Tuning a nanobody against a Phyllobacterium DUF6894 protein

The nanobody in this study covers a mixed surface on a DUF6894 domain-containing protein from Phyllobacterium. Strands and loops supply hydrophobic side chains and exposed backbone, while a neighbouring helix adds acidic groups.

The target sequence, which may be one domain of the protein: MPLFRFVFDEGEGLDAITPIAFPDHEAAIDAAHKAAKESLIDAVIEGYDPTTWVVRIYNEPGELLKTIFVSDLLRTKTE

The starting nanobody: QVQLQESGGGLVQPGGSLRLSCAASGSSISGYVVGWYRQAPGKQREPVAISLSPRATFYAEPVKGRFTISRDNAQNKVYLQMNSLKPEDTAVYYCWLREKGSEDESWGQGTQVTVSS

Here is the predicted structure of the unmutated complex.
């Protein structure tokens, strides 16, 4: 089962997660989208501005597969 | 300095459930990434469930849908609800946390989970 690495960029702080197994890169991207949405909700509740936050997904060799901009999640909800 | 103590491990039959608890002391877990790792005999320690914030969670595929991480910031505790346990889940489970934007991390001593008939 392939490994994927997720990097959360919350402005000045980067949080990388130890590589996690997913069936394929689509599943990893789906998990990252879900986590980004939940992070957005928690940020709003706590009074933070998450509009510059980004989640990047890498495969095991280190190739960037996807960049998720948290601000894009706001637009899809209201459009 | 944050100290972590796990509890709730034990012997359980396949299909059973366990709830692991991790009590943190020395600092509030607010502002921390928290999680559970496990290490089976002869294997490297691996992430099981990670909580970036109360709602934002990641799960390793083998446990997705069966395990749920949660936290109680008021009681300064982290939980792992483990349902539908399989023999493959047999491992020492470690509570873990890391301050956001830092390399400072803390590990618990581990609690044994054994799934066997």
């Amino acid at each position: 089962m392939p490994l994927f690495r997720f990097v959360f960029d919350e402005g000045e702080g980067l949080d990388a997660i130890t590589p996690i197994a997913f069936p394929d890169h689509e599943a990893a991207i789906d998990a990252a989208h879900k986590a980004a949405k939940e992070s957005l909700i928690d940020a709003v509740i706590e009074g933070y501005d998450p509009t510059t936050w980004v989640v990047r997904i890498y495969n095991e060799p280190g190739e960037l597969l996807k960049t998720i901009f948290v601000s894009d999640l706001l637009r899809t909800k209201t459009e | 300095q944050v100290q972590l103590q796990e509890s709730g491990g034990g012997l359980v039959q396949p299909g059973g459930s366990l709830r692991l608890s991790c009590a943190a002391s020395g600092s509030s877990i607010s502002g921390y990434v928290v999680g559970w790792y496990r290490q089976a005999p002869g294997k490297q320690r691996e992430p099981v469930a990670i909580s970036l914030s109360p709602r934002a969670t990641f799960y390793a595929e083998p446990v997705k849908g069966r395990f749920t991480i949660s936290r109680d910031n008021a009681q300064n505790k982290v939980y792992l609800q483990m349902n539908s346990l399989k023999p493959e889940d047999t491992a020492v489970y470690y509570c873990w946390l890391r301050e956001k934007g830092s390399e400072d991390e803390s590990w618990g001593q581990g609690t044994q989970v054994t799934v066997s008939s």

Residues are numbered sequentially along each chain, without an antibody numbering scheme. All structures and binding outcomes here are computational predictions, and none has been measured.

Initially, the binder's CDR2 loop lies across target F8, I17 and the helix carrying E38 and D42. CDR3 meets target D15 and A16, and the framework reaches M1, T18, A21 and P23. Each variant is made from, and compared with, the best design so far, called the reference.

F58Y is predicted to bind far worse than the starting design. The original CDR2 phenylalanine sits among target F6, F8, I17, I20, A31, A32 and A35, whereas the tyrosine variant has no reliable pose. This hydrophobic pocket probably offers an added hydroxyl little room and no good partner.

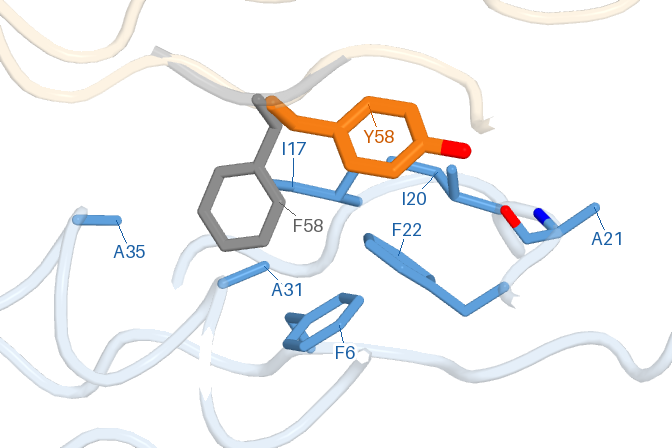
F58Y overlaid on the reference pose near target F6, I17 and I20, with the old side chain gray, the new one orange and target residues blue. Dashes in these pictures mark polar contacts in a single prediction; the description keeps to bonds found in a majority of the models.

I50E/P54R/R98K also scores far below the reference, and its placement is uncertain. Binder I50 originally rests on target I17, P54 rests on D42, and R98 pairs with D15 while hydrogen bonding to the A16 backbone. A charge beside I17 could be costly, but the three effects cannot be separated.

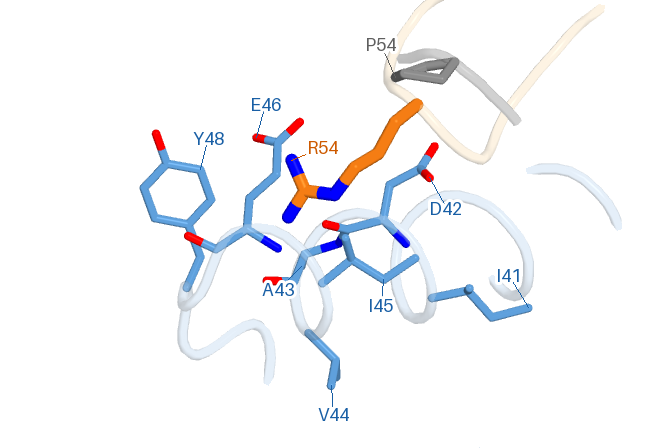
P54R overlaid on the reference pose near target D42, I45 and E46.

With I50S/L52T/P54D, the modelled interaction gets much weaker, and no dependable pose emerges. Smaller polar residues replace the CDR2 side chains covering target I17 and F8, and an aspartate replaces the proline beside acidic D42. Lost hydrophobic contact and charge repulsion are both plausible causes.

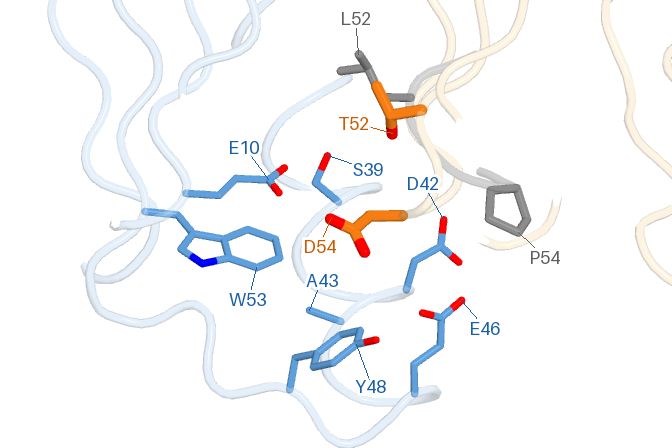
L52T and P54D overlaid on the reference pose near target E10, S39 and D42.

K100N alone is predicted to impair binding severely. The CDR3 lysine lies against target D15, and without it the model cannot place the binder with confidence. Positive charge may help near this acidic residue, though such a modest contact hardly explains so large a drop.

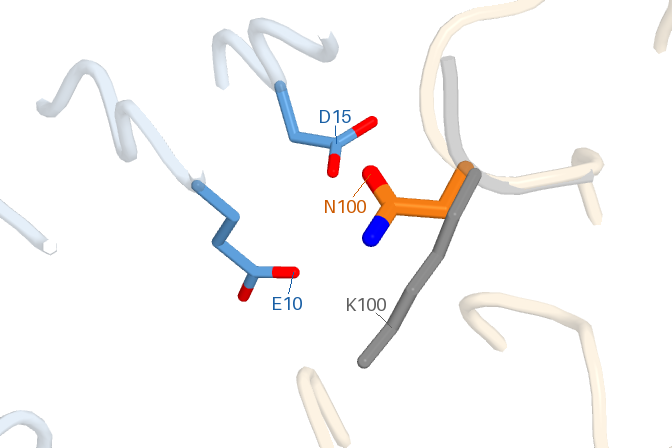
K100N overlaid on the reference pose beside target E10 and D15.

R98M/K100E/G101V scores far lower too, with no trustworthy pose. In the reference, all three CDR3 positions meet target D15, through a salt bridge, packing and a backbone hydrogen bond, respectively. Removing two positive charges and adding a negative one probably suits this patch poorly, and valine may also constrain the loop.

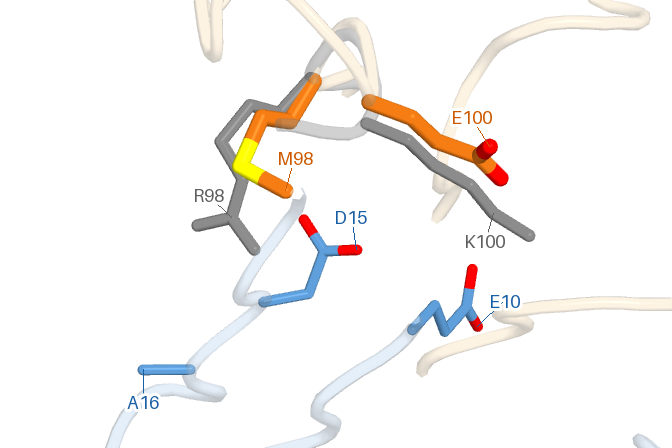
R98M and K100E overlaid on the reference pose near target E10, D15 and A16.

I50N makes the modelled interaction much weaker and leaves the pose unresolved. Isoleucine here gives target I17 a hydrophobic partner, a role that a polar amide presumably fills badly. This single mutation suggests that position 50 could have contributed to the earlier combined losses.

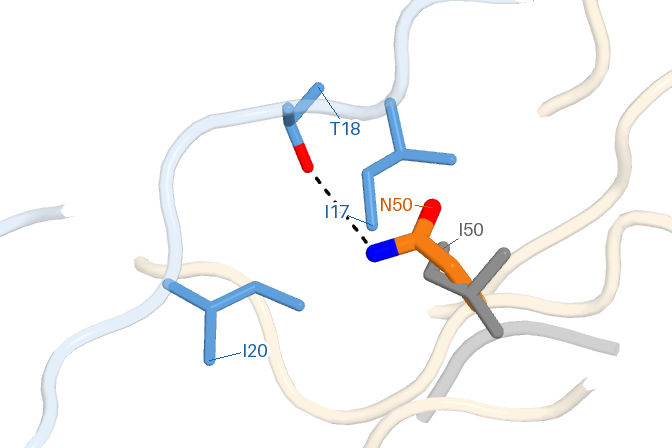
I50N beside target I17, T18 and I20.

R55I is predicted to bind far worse. The CDR2 arginine lies along target E38, I41 and D42, forming both a salt bridge and a backbone hydrogen bond with D42. The variant has no convincing pose, and isoleucine's inability to pair with the acid is a likely reason.

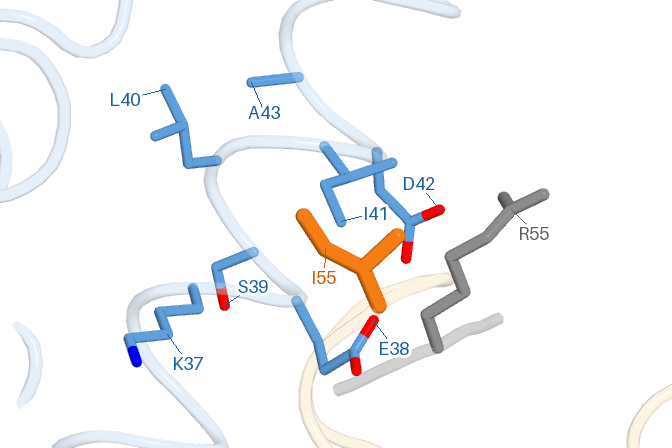
R55I overlaid on the reference pose near target E38, I41 and D42.

F58I is predicted to improve binding greatly and becomes the reference. Isoleucine keeps the contacts with target F6, F8 and A35 but gives up those with I17, I20, A31 and A32. Meanwhile, the backbone of binder T57 gains a hydrogen bond to target E38. Taken with the tyrosine result, this suggests that a smaller hydrophobic side chain lets CDR2 settle better against the helix, even though it touches less of the pocket.

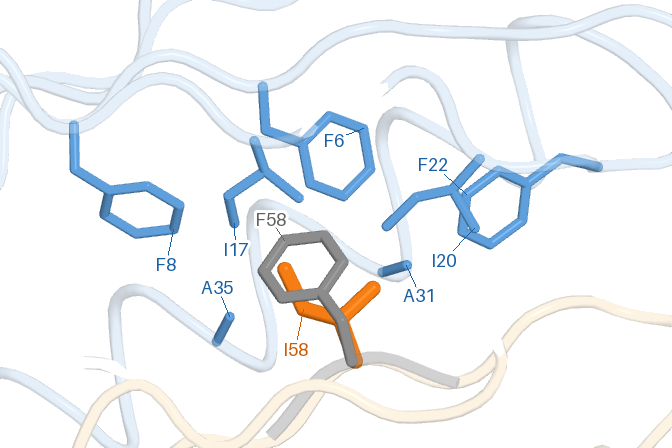
F58I among target F6, F8, I20 and A35.

V33I/K100R/S102T scores about level with the new reference and is not kept. In CDR1, isoleucine reaches target D15, where valine had no steady contact. Binder position 100 only grazes target E10 and D15 before and after, and position 102 likewise only brushes D15. These conservative changes preserve charge and leave the contacts much as they were.

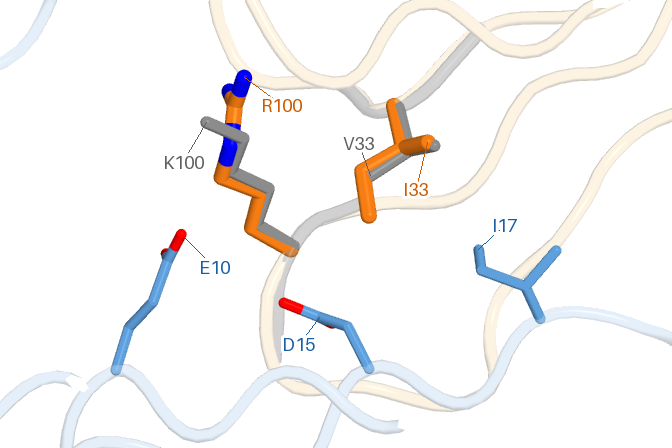
K100R and V33I near target E10, D15 and I17.

S53R leaves predicted binding essentially unchanged, so the serine stays. Arginine gives up serine's hydrogen bond to target D42, but forms salt bridges with E10 and E46 and packs against D42, Y48 and W53. The binder's A56 backbone gains a hydrogen bond to D42, while its R55 loses contact with E38. The gains may simply be offset by the losses and the cost of ordering a long side chain.

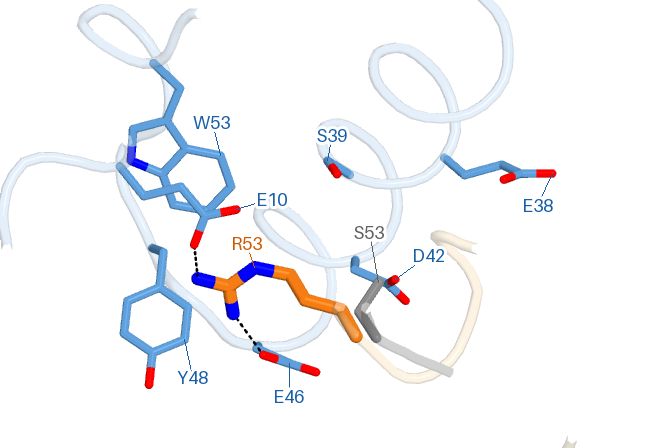
S53R among target E10, D42, E46, Y48 and W53.

L52F/S53I/T57Y is predicted to bind much worse, with no well-defined pose. It enlarges the CDR2 residue against target F8, removes the hydroxyl that bonds to D42, and adds a ring where the binder backbone meets E38. Crowding is plausible, but no single mutation can be blamed.

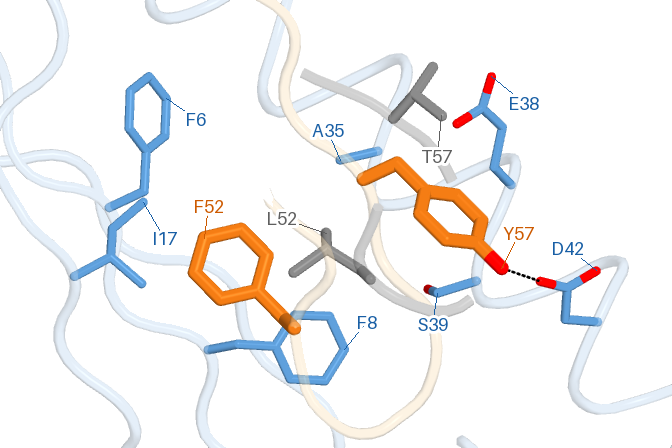
L52F and T57Y near target F8, A35 and E38.

L52K/P54M/E99G scores below the reference. The lysine still packs on target F8 and adds a salt bridge to E10, while position 54 trades packing on D42 for a backbone hydrogen bond. Binder A56 gains contact with target A35, and position 99 remains marginal at D15. These contacts do not explain the decline.

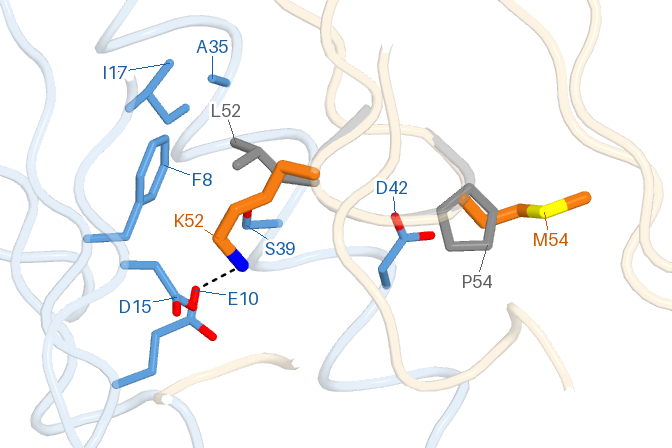
L52K and P54M near target F8, E10 and D42.

With P54G/T57S/I58F, the modelled interaction gets far weaker and the pose becomes uncertain. The mutations loosen the loop beside target D42, trim the residue whose backbone bonds to E38, and return phenylalanine to the F6 and F8 pocket. That reversal probably contributes, given the earlier comparison at position 58, though the other two may add to the loss.

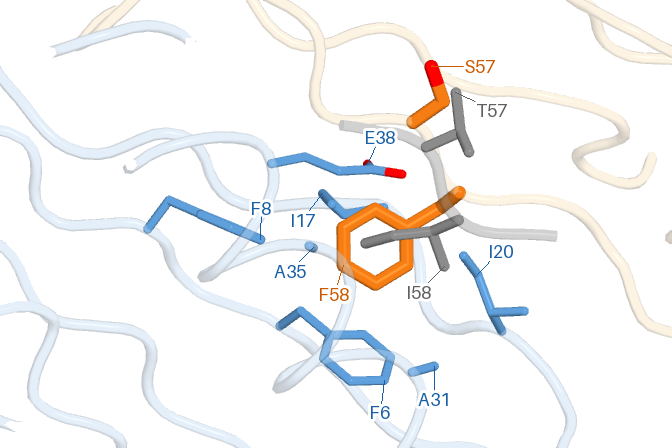
I58F and T57S near target F6, F8, A35 and E38.

A56V is predicted to impair binding sharply. The CDR2 alanine fits against target E38 and S39, and the valine variant cannot be placed reliably. A branched side chain is probably too bulky so close to the helix.

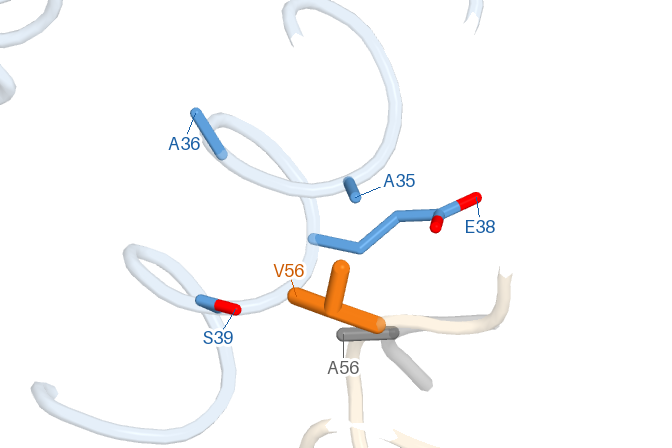
A56V overlaid on the reference pose beside target A35, E38 and S39.

I50N/L52P/S53R scores far below the reference. Positions 50 and 52 still touch target I17 and F8, and the new arginine pairs with E10 in place of serine's hydrogen bond to D42. Binder R55 shifts from target E38 and I41 toward I45 and E46, I58 gains I20, and framework P47 loses T18. Since S53R alone was neutral and I50N alone was damaging in the starting design, the asparagine is a reasonable suspect, possibly along with the proline.

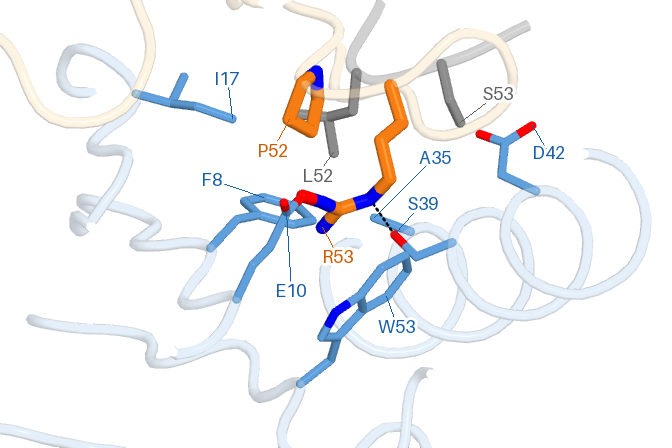
S53R and L52P near target F8, E10, S39 and D42.

V33I/P54I/A56S is predicted to bind better and becomes the reference. Binder I33 now packs on target D15 and I17, and I54 replaces proline's packing on D42 with a backbone hydrogen bond. S56 keeps alanine's contacts with target E38 and S39 and adds hydrogen bonds to S39 and the A35 backbone, although binder R55 loses its packing on E38. Serine seems small enough to fit where valine did not, but none of these mutations was tested alone, so the credit is shared.

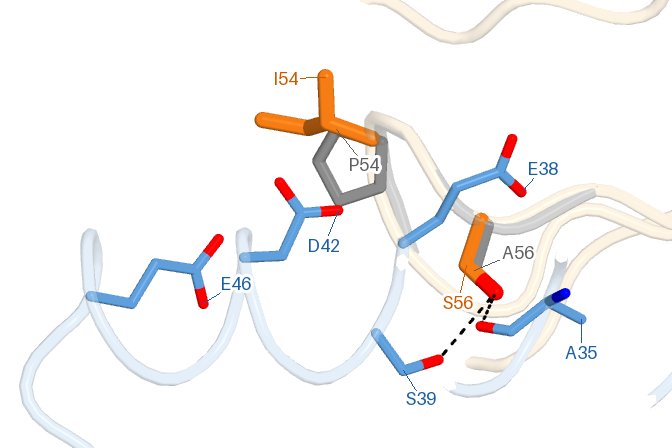
A56S and P54I beside target A35, S39 and D42.

The best design overall carries V33I/P54I/A56S/F58I. It is predicted to bind far better than the starting nanobody, with a confidently modelled interface.

Its sequence is: QVQLQESGGGLVQPGGSLRLSCAASGSSISGYIVGWYRQAPGKQREPVAISLSIRSTIYAEPVKGRFTISRDNAQNKVYLQMNSLKPEDTAVYYCWLREKGSEDESWGQGTQVTVSS

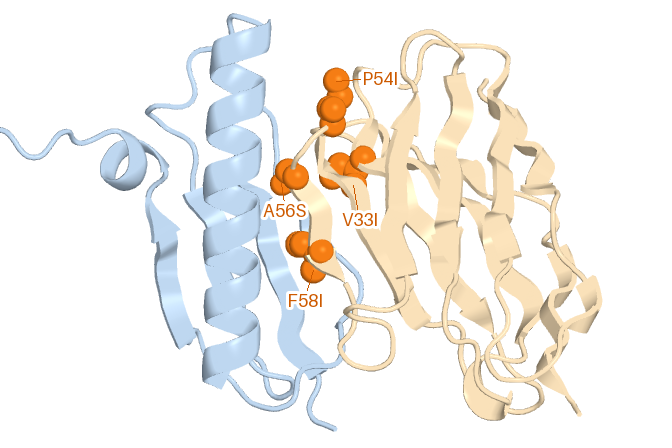
The whole final complex, with the target pale blue, the binder pale orange and side chains that differ from the start as orange spheres.

For this target, the predictions favor a binder anchored by CDR2, with a compact hydrophobic residue at position 58. Isoleucine suits the pocket at target F6, F8 and A35 better than phenylalanine or tyrosine. Hydrophobic binder residues I50 and L52 cover target I17 and F8. Along the helix, the preferred arrangement has arginine at 55 to pair with target D42, a small residue such as serine at 56, and backbone hydrogen bonds from 54 and 57. Position 53 accepts serine or arginine.

Around target D15 and A16, the predictions support keeping binder R98, G101 and a basic residue at 100, with I33 fitting alongside. Framework Y37, P47, E61 and P62 complete the modelled interface from target T18 to P23 and at M1. The changes to avoid are a polar residue at 50, branched bulk at 56, an aromatic ring at 58, and loss of the positive charges facing the target's acids.